Biochemist: The target is a ComF family protein from Bacteroidales: MKKMLSQTISEARSFVADVLDFVFPRHCTVCGERLQKDEQFLCADCLLHLPRTGLASAEGNEIEQLFWGRVDIRRAMSFFRYHSASNYHRILMDLKFHGKPEIGIFMGRLMARELAGTKIFDGVDVIVPVPLAKSRLKKRGYNQSEMIARGISEITGLQIDTRSVVRTKANVSQIGKGRQQRQENVEGIFSLADSDALKGKHVLVVDDVLTTGATTISLISEIQKVCDAKCSVLTMAVASN

The starting minibinder is: MKLVGYFVEKSKDENGKPIYTLTDIESDDGEPIKLDFEEFKKEVIPRSENMEKYDKNEYYALVDLDKEN

In silico complex, binder last:
Amino acid sequence: MKKMLSQTISEARSFVADVLDFVFPRHCTVCGERLQKDEQFLCADCLLHLPRTGLASAEGNEIEQLFWGRVDIRRAMSFFRYHSASNYHRILMDLKFHGKPEIGIFMGRLMARELAGTKIFDGVDVIVPVPLAKSRLKKRGYNQSEMIARGISEITGLQIDTRSVVRTKANVSQIGKGRQQRQENVEGIFSLADSDALKGKHVLVVDDVLTTGATTISLISEIQKVCDAKCSVLTMAVASN
Amino acid sequence: MKLVGYFVEKSKDENGKPIYTLTDIESDDGEPIKLDFEEFKKEVIPRSENMEKYDKNEYYALVDLDKEN
């Protein structure tokens, strides 16, 4: 009796999903192909071919080397390698500009599941998503790094601290001259609103894209200048320019 | 070749003239770049390796910063 009712409810939900998909079809963020009923955001093919770095078990990897001699870190890695010319830029477009925070949560879950049992989460007490400036947060409606962190938190059980670090400065860029500004304009852009919350903790810094590492270094420098904290770094992507 | 992906938003200034706002999709460290039509036509269009239109006011532009205009 309950088995038959549960099957009928499941069949009705499947029918409604089929009708909605016919009227409002969902497409893969990366390749644009129509998603199957059991797929979310990325089709199975694009998920399979997502260009993973494979760095989680490699001590001294290329991502960790960006921080050596500049700040003290425990572990660092980026989940996949992003080429500006590839279709994987569309994950960033959807996450940051098309009002789809759910792709960040999806990617965070994926990252946490695939990196389970690696050392990246070992000893971590709290996740700190890289803060977004207030003006950008108002325009975007969410912090994309927090969305990724939520997906990670759902799998790992790690708590997220969104309040202890704030971004206090944004700098101007110009097209054709922007190379210099990415590196020079990151000093002094973070401050701690609550250093006691992070004191003595192992912090996992989470961001969407790693480029030069300058933003992450500035954040970690500020944390470690003000309180006794250990830091690891996990980003969804690393840019391969 | 140095490729940078931009989210491009077309809007109007207080005088009704087009403004193009370019946001580097890989960074949140700087303010978006604002260009008028002549600047956009001169600095962006000839350097664009790929442009994707999402609607009349929103584009993705892959720009080669090393390319001469």

The structures and binding changes we discuss are all computed predictions, not observations.

Is the E31V design predicted to bind less or more avidly than the starting design, our reference?

Structural biologist: About equally, so the reference stays. In a binder loop, E31 makes a backbone hydrogen bond with the target's N171. Valine loses it and only grazes the target's R136 and S173, suggesting that neither that bond nor the charge is essential.

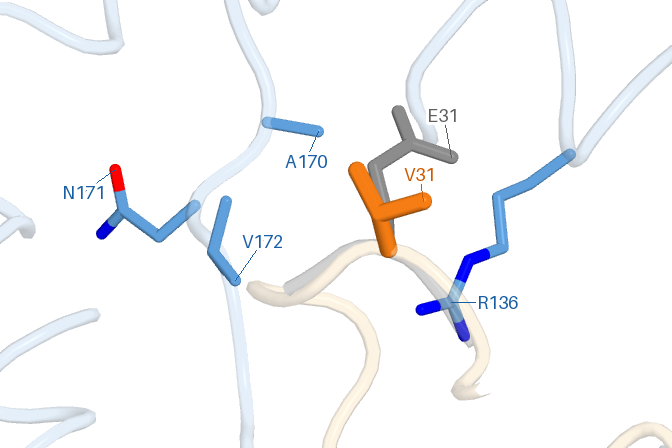
E31V near the target's R136 and N171, with the old side chain gray, the new one orange and target residues blue. Throughout, dashed lines are the polar contacts of just the one model drawn; the text goes by what most predictions agree on, which may be fewer bonds.

Biochemist: Give me a call on D29N: keep, cut or indifferent?

Structural biologist: Indifferent; predicted binding is flat, so we retain aspartate. This loop residue forms a salt bridge with the target's R167 and a hydrogen bond with its T215. Asparagine hydrogen-bonds to both and adds a backbone bond with the target's N171, while binder V4 gains contact with target R182. A neutral polar group seems to suffice.

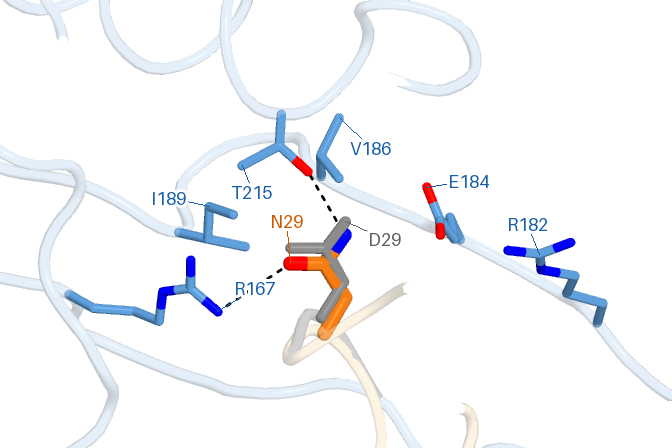
D29N with the target's R167 and T215.

Biochemist: Does S27N strengthen predicted binding?

Structural biologist: No, it is predicted to get far weaker, and we drop it. S27, in the same loop, only brushes the target's K96, R136 and R182. With asparagine, the binder cannot be placed reliably. Those light contacts don't explain the loss, though the loop may need a small residue here.

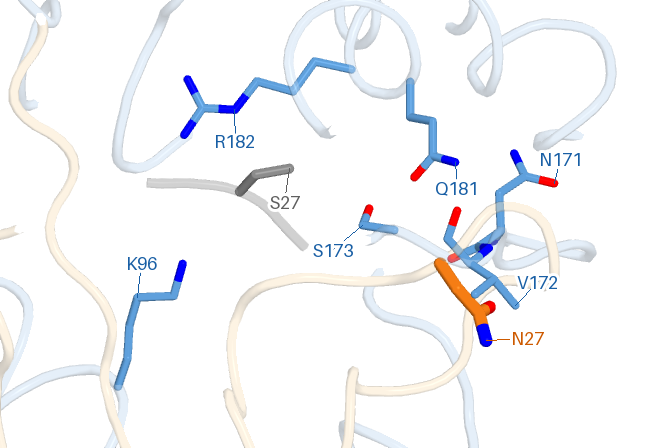
S27N laid onto the reference pose, near the target's K96 and R182.

Biochemist: Does D24N undermine what the reference does well?

Structural biologist: Yes, predicted binding is plainly worse, so D24 stays. On the binder's second strand, it forms a salt bridge with the target's R182. The neutral amide loses that pairing and just skims the target's K96 and F97, while binder L65 gains contact with target I175. That doesn't establish the lost bridge as the cause.

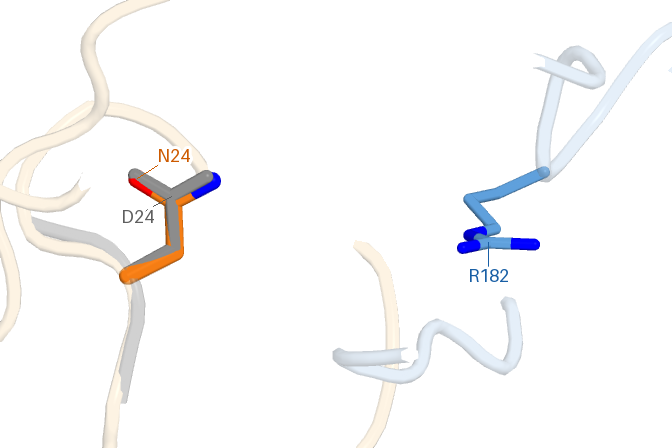
D24N beside the target's R182.

Biochemist: Does the F7H design bind less or more avidly in the predictions?

Structural biologist: More avidly, by the prediction, and it becomes the reference. On the first strand, phenylalanine rests against the target's M93 and F97, and histidine does too. Elsewhere, binder E58 gains a hydrogen bond to target H98. A smaller, more polar ring may preserve the packing while letting its neighbors settle better.

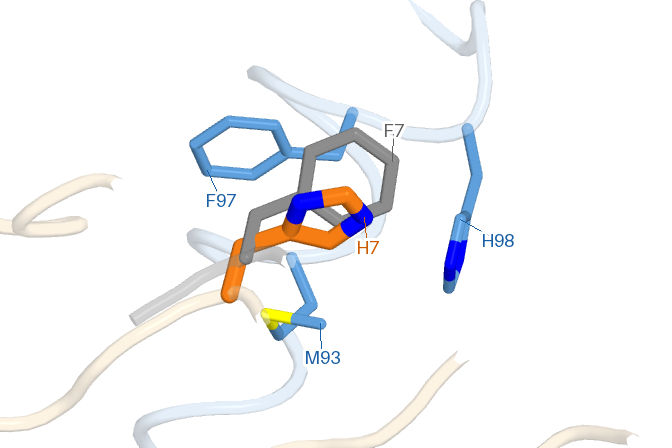
F7H with the target's M93, F97 and H98.

Biochemist: What is your call on I25V?

Structural biologist: Indifferent; computed binding holds level, and isoleucine stays. This loop residue lies against the target's L92, M93 and F97, with a backbone hydrogen bond to its K96. Valine, one carbon smaller, gives up only M93, so the remaining hydrophobic contact appears sufficient.

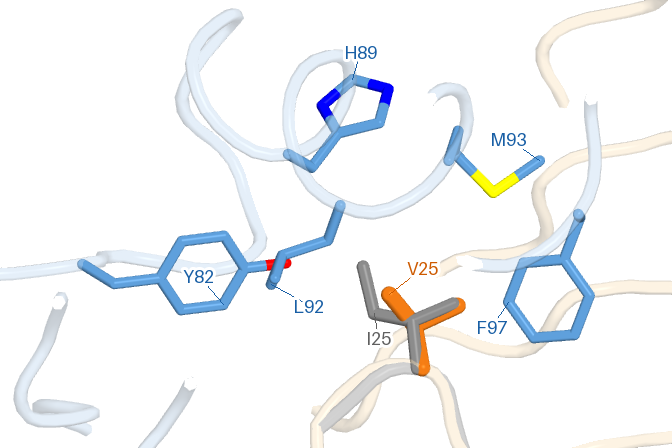
I25V among the target's L92, M93 and F97.

Biochemist: Does D24E make for stronger predicted binding?

Structural biologist: No, predicted binding is plainly weaker, so we discard it. Glutamate preserves aspartate's salt bridge to the target's R182. However, binder K2 now sits near that same positive residue, while binder D66 gains a salt bridge with target R179. Charge alone is evidently insufficient; aspartate's shorter reach may matter too.

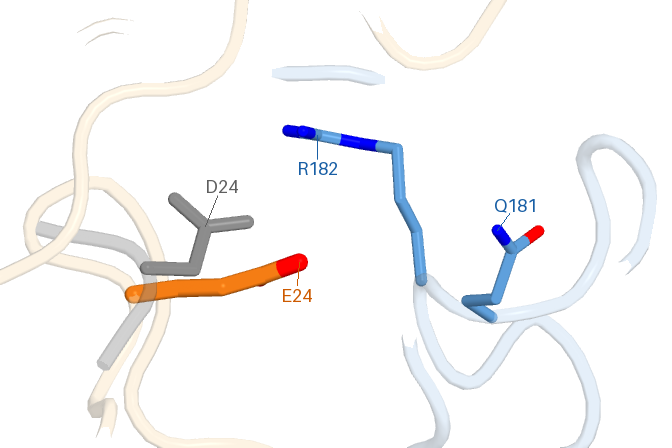
D24E near the target's Q181 and R182.

Biochemist: With H7 in place, does D29N undermine the reference?

Structural biologist: No, it keeps pace in predicted binding, and the reference is unchanged. The salt bridge to the target's R167 again becomes a hydrogen bond, and the hydrogen bond to its T215 survives. This time the backbone bond with target N171 and the packing against T215 are lost, apparently at little cost.

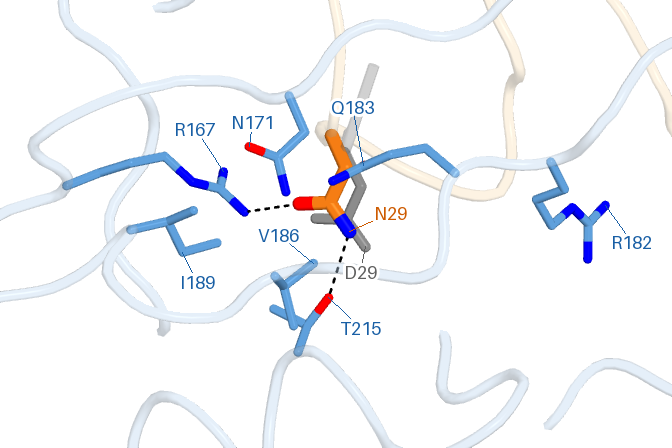
D29N in the H7 background, with the target's R167, N171 and T215.

Biochemist: Is the E26W design expected to bind less or more avidly?

Structural biologist: Far less avidly in the prediction, so it is set aside. In the loop, E26 hydrogen-bonds to the target's Y82 and nestles against Y82 and V209. Tryptophan leaves the binder without a dependable placement. I infer that its large, rigid ring doesn't fit the space.

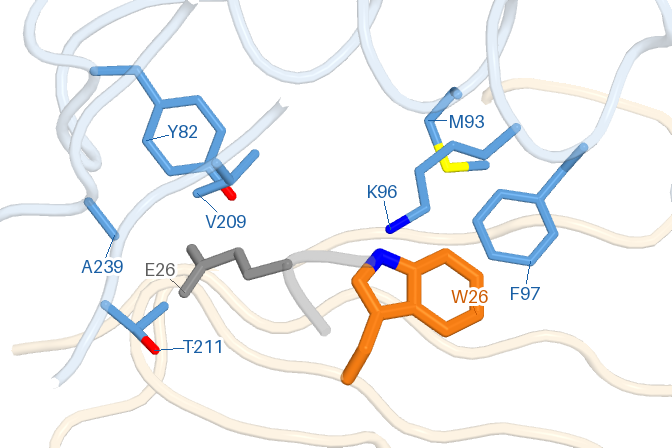
E26W superimposed on the reference pose, near the target's Y82, V209 and T211.

Biochemist: Keep, cut or indifferent on Y60E?

Structural biologist: Cut; predicted binding worsens sharply. Y60, on the fifth strand, leans on the target's helical residues H89 and M93. With glutamate, no trustworthy arrangement of the complex emerges. Replacing a broad aromatic surface with a charge probably suits that patch poorly.

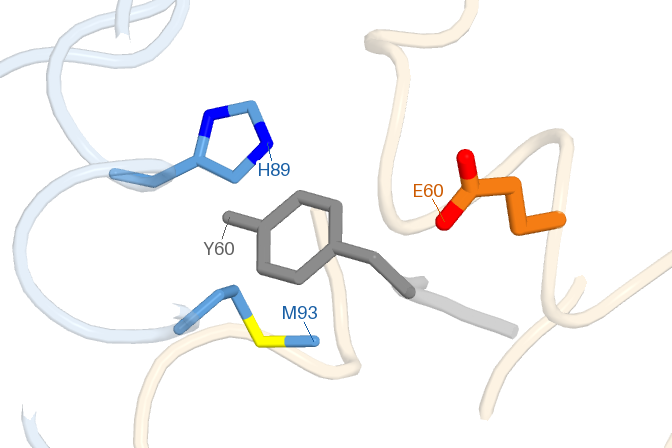
Y60E laid onto the reference pose, beside the target's H89 and M93.

Biochemist: Does Y54D strengthen the computed binding?

Structural biologist: No, it is computed to be much weaker, so tyrosine stays. From the fourth strand, Y54 covers the target's M93 and H98. Aspartate offers only a hydrogen bond to H98, and binder E52 and E58 lose their hydrogen bonds to target H89 and H98, respectively. The ring seems both to supply packing and to support nearby contacts.

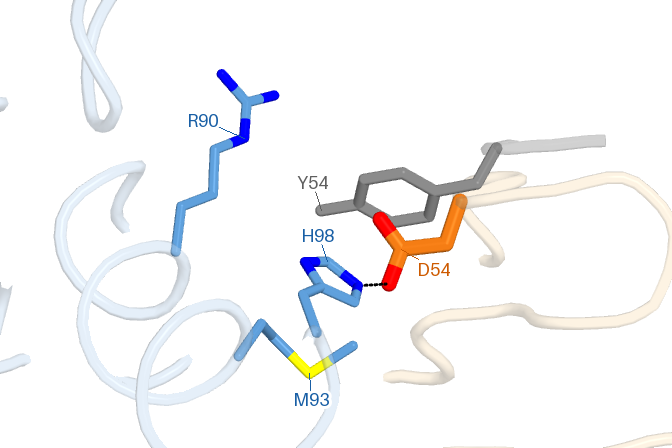
Y54D with the target's R90, M93 and H98.

Biochemist: Does E26L undermine the reference's predicted hold on the target?

Structural biologist: No, it builds on it, with better predicted binding, and becomes the reference. Leucine forfeits glutamate's hydrogen bond to the target's Y82 but still contacts Y82 and V209, and adds T211. The binder also shifts: its D28 gains a backbone hydrogen bond to target R136, and its D24 loses the bridge to target R182. Given the tryptophan result, this site seems to prefer a hydrophobic side chain of moderate size.

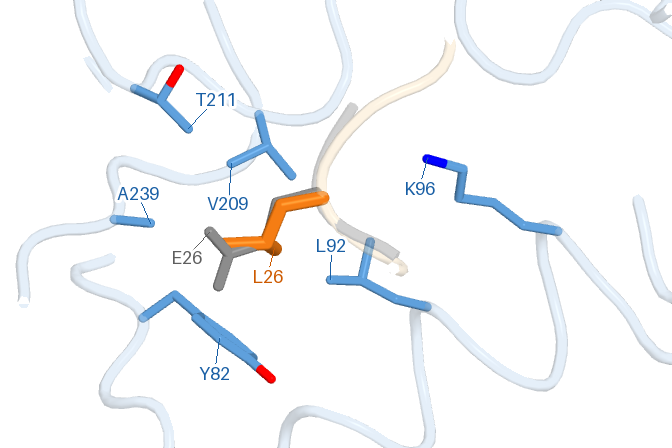
E26L among the target's Y82, V209 and T211.

Biochemist: With L26 present, is the D24N design predicted to bind less or more avidly?

Structural biologist: Much less avidly, according to the prediction, so D24 remains. Aspartate has no consistent target contact in this reference, yet with asparagine the binder's position becomes uncertain. The contacts don't explain that. Since both replacements at this position fare badly, aspartate may help shape the binder itself, just ahead of its loop.

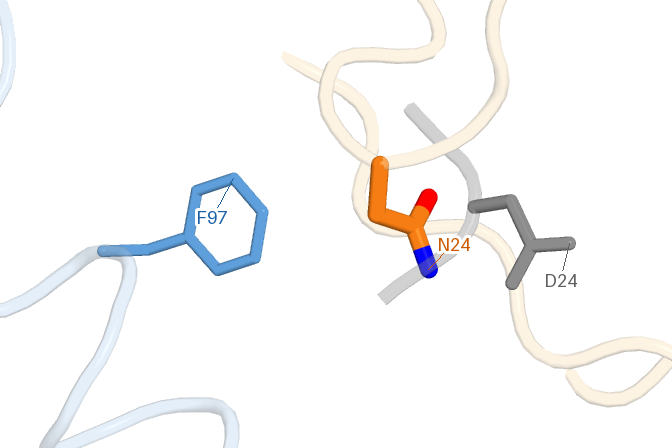
D24N overlaid on the L26 reference pose, near the target's F97.

Biochemist: And your call on I25V in this background?

Structural biologist: Indifferent; predicted binding is flat, and we retain isoleucine. Here it touches the target's H89, L92 and F97. Valine loses H89 but holds the rest, including the backbone bond to target K96. Meanwhile, a hydrogen bond to the backbone of target S84 appears from binder Y60, and binder L3 loses its backbone bond with that residue. These changes may offset each other.

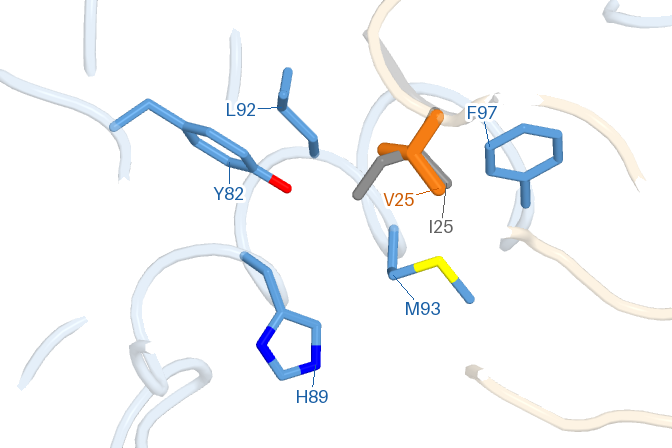
I25V with the target's H89, L92 and F97.

Biochemist: Does T23D strengthen predicted binding?

Structural biologist: Yes, predicted binding strengthens, and we carry it forward. On the second strand, threonine sits against the target's F97. Aspartate maintains that contact and adds a salt bridge with the target's R136, which binder D28 now also presses against. The gain plausibly comes from pairing with a positive charge without sacrificing existing contact.

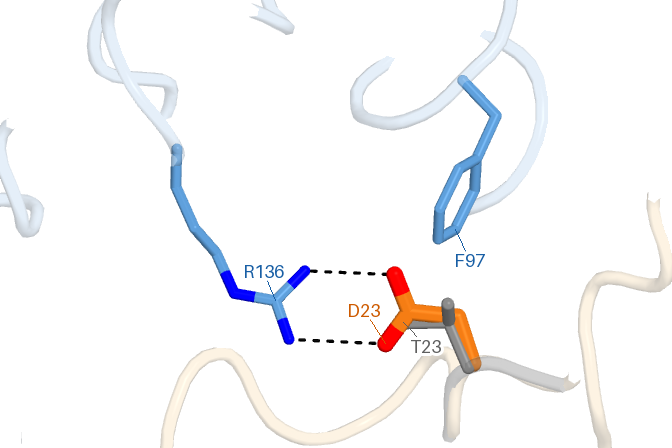
T23D with the target's F97 and R136.

Biochemist: Which design is best overall?

Structural biologist: The one combining F7H, E26L and T23D. It is predicted to bind far better than the start, with a confidently modelled interface. Its sequence is: MKLVGYHVEKSKDENGKPIYTLDDILSDDGEPIKLDFEEFKKEVIPRSENMEKYDKNEYYALVDLDKEN

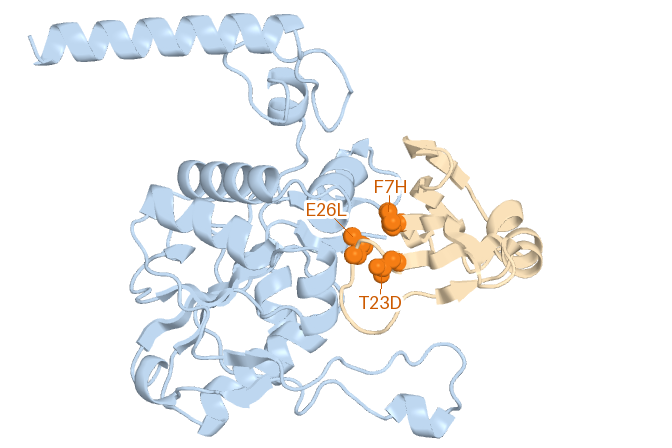
The whole final complex, with the target pale blue, the binder pale orange and the side chains that differ from the start as orange spheres.

Biochemist: What does this target want from a binder?

Structural biologist: The predictions favor ring and hydrophobic side chains over the target's H89, L92, M93, F97 and H98. On the binder, that means histidine at 7, tyrosines at 54 and 60, and isoleucine or valine at 25. They also favor leucine at 26, against the target's Y82, V209 and T211.

The target's positive residues suit acidic partners. Binder D23 pairs with target R136, and D29 with R167, although asparagine serves about equally at 29. Binder D28 pairs with target K96 and R140, E9 with K139, and E52 with R90, but these positions are not varied, so their importance is inferred from contacts alone.

The predictions argue against acidic replacements for Y54 or Y60, tryptophan at 26, asparagine at 27, and either asparagine or glutamate at 24. They favor retaining the binder's S27 and D24, even though neither makes much direct contact with the target in the final model.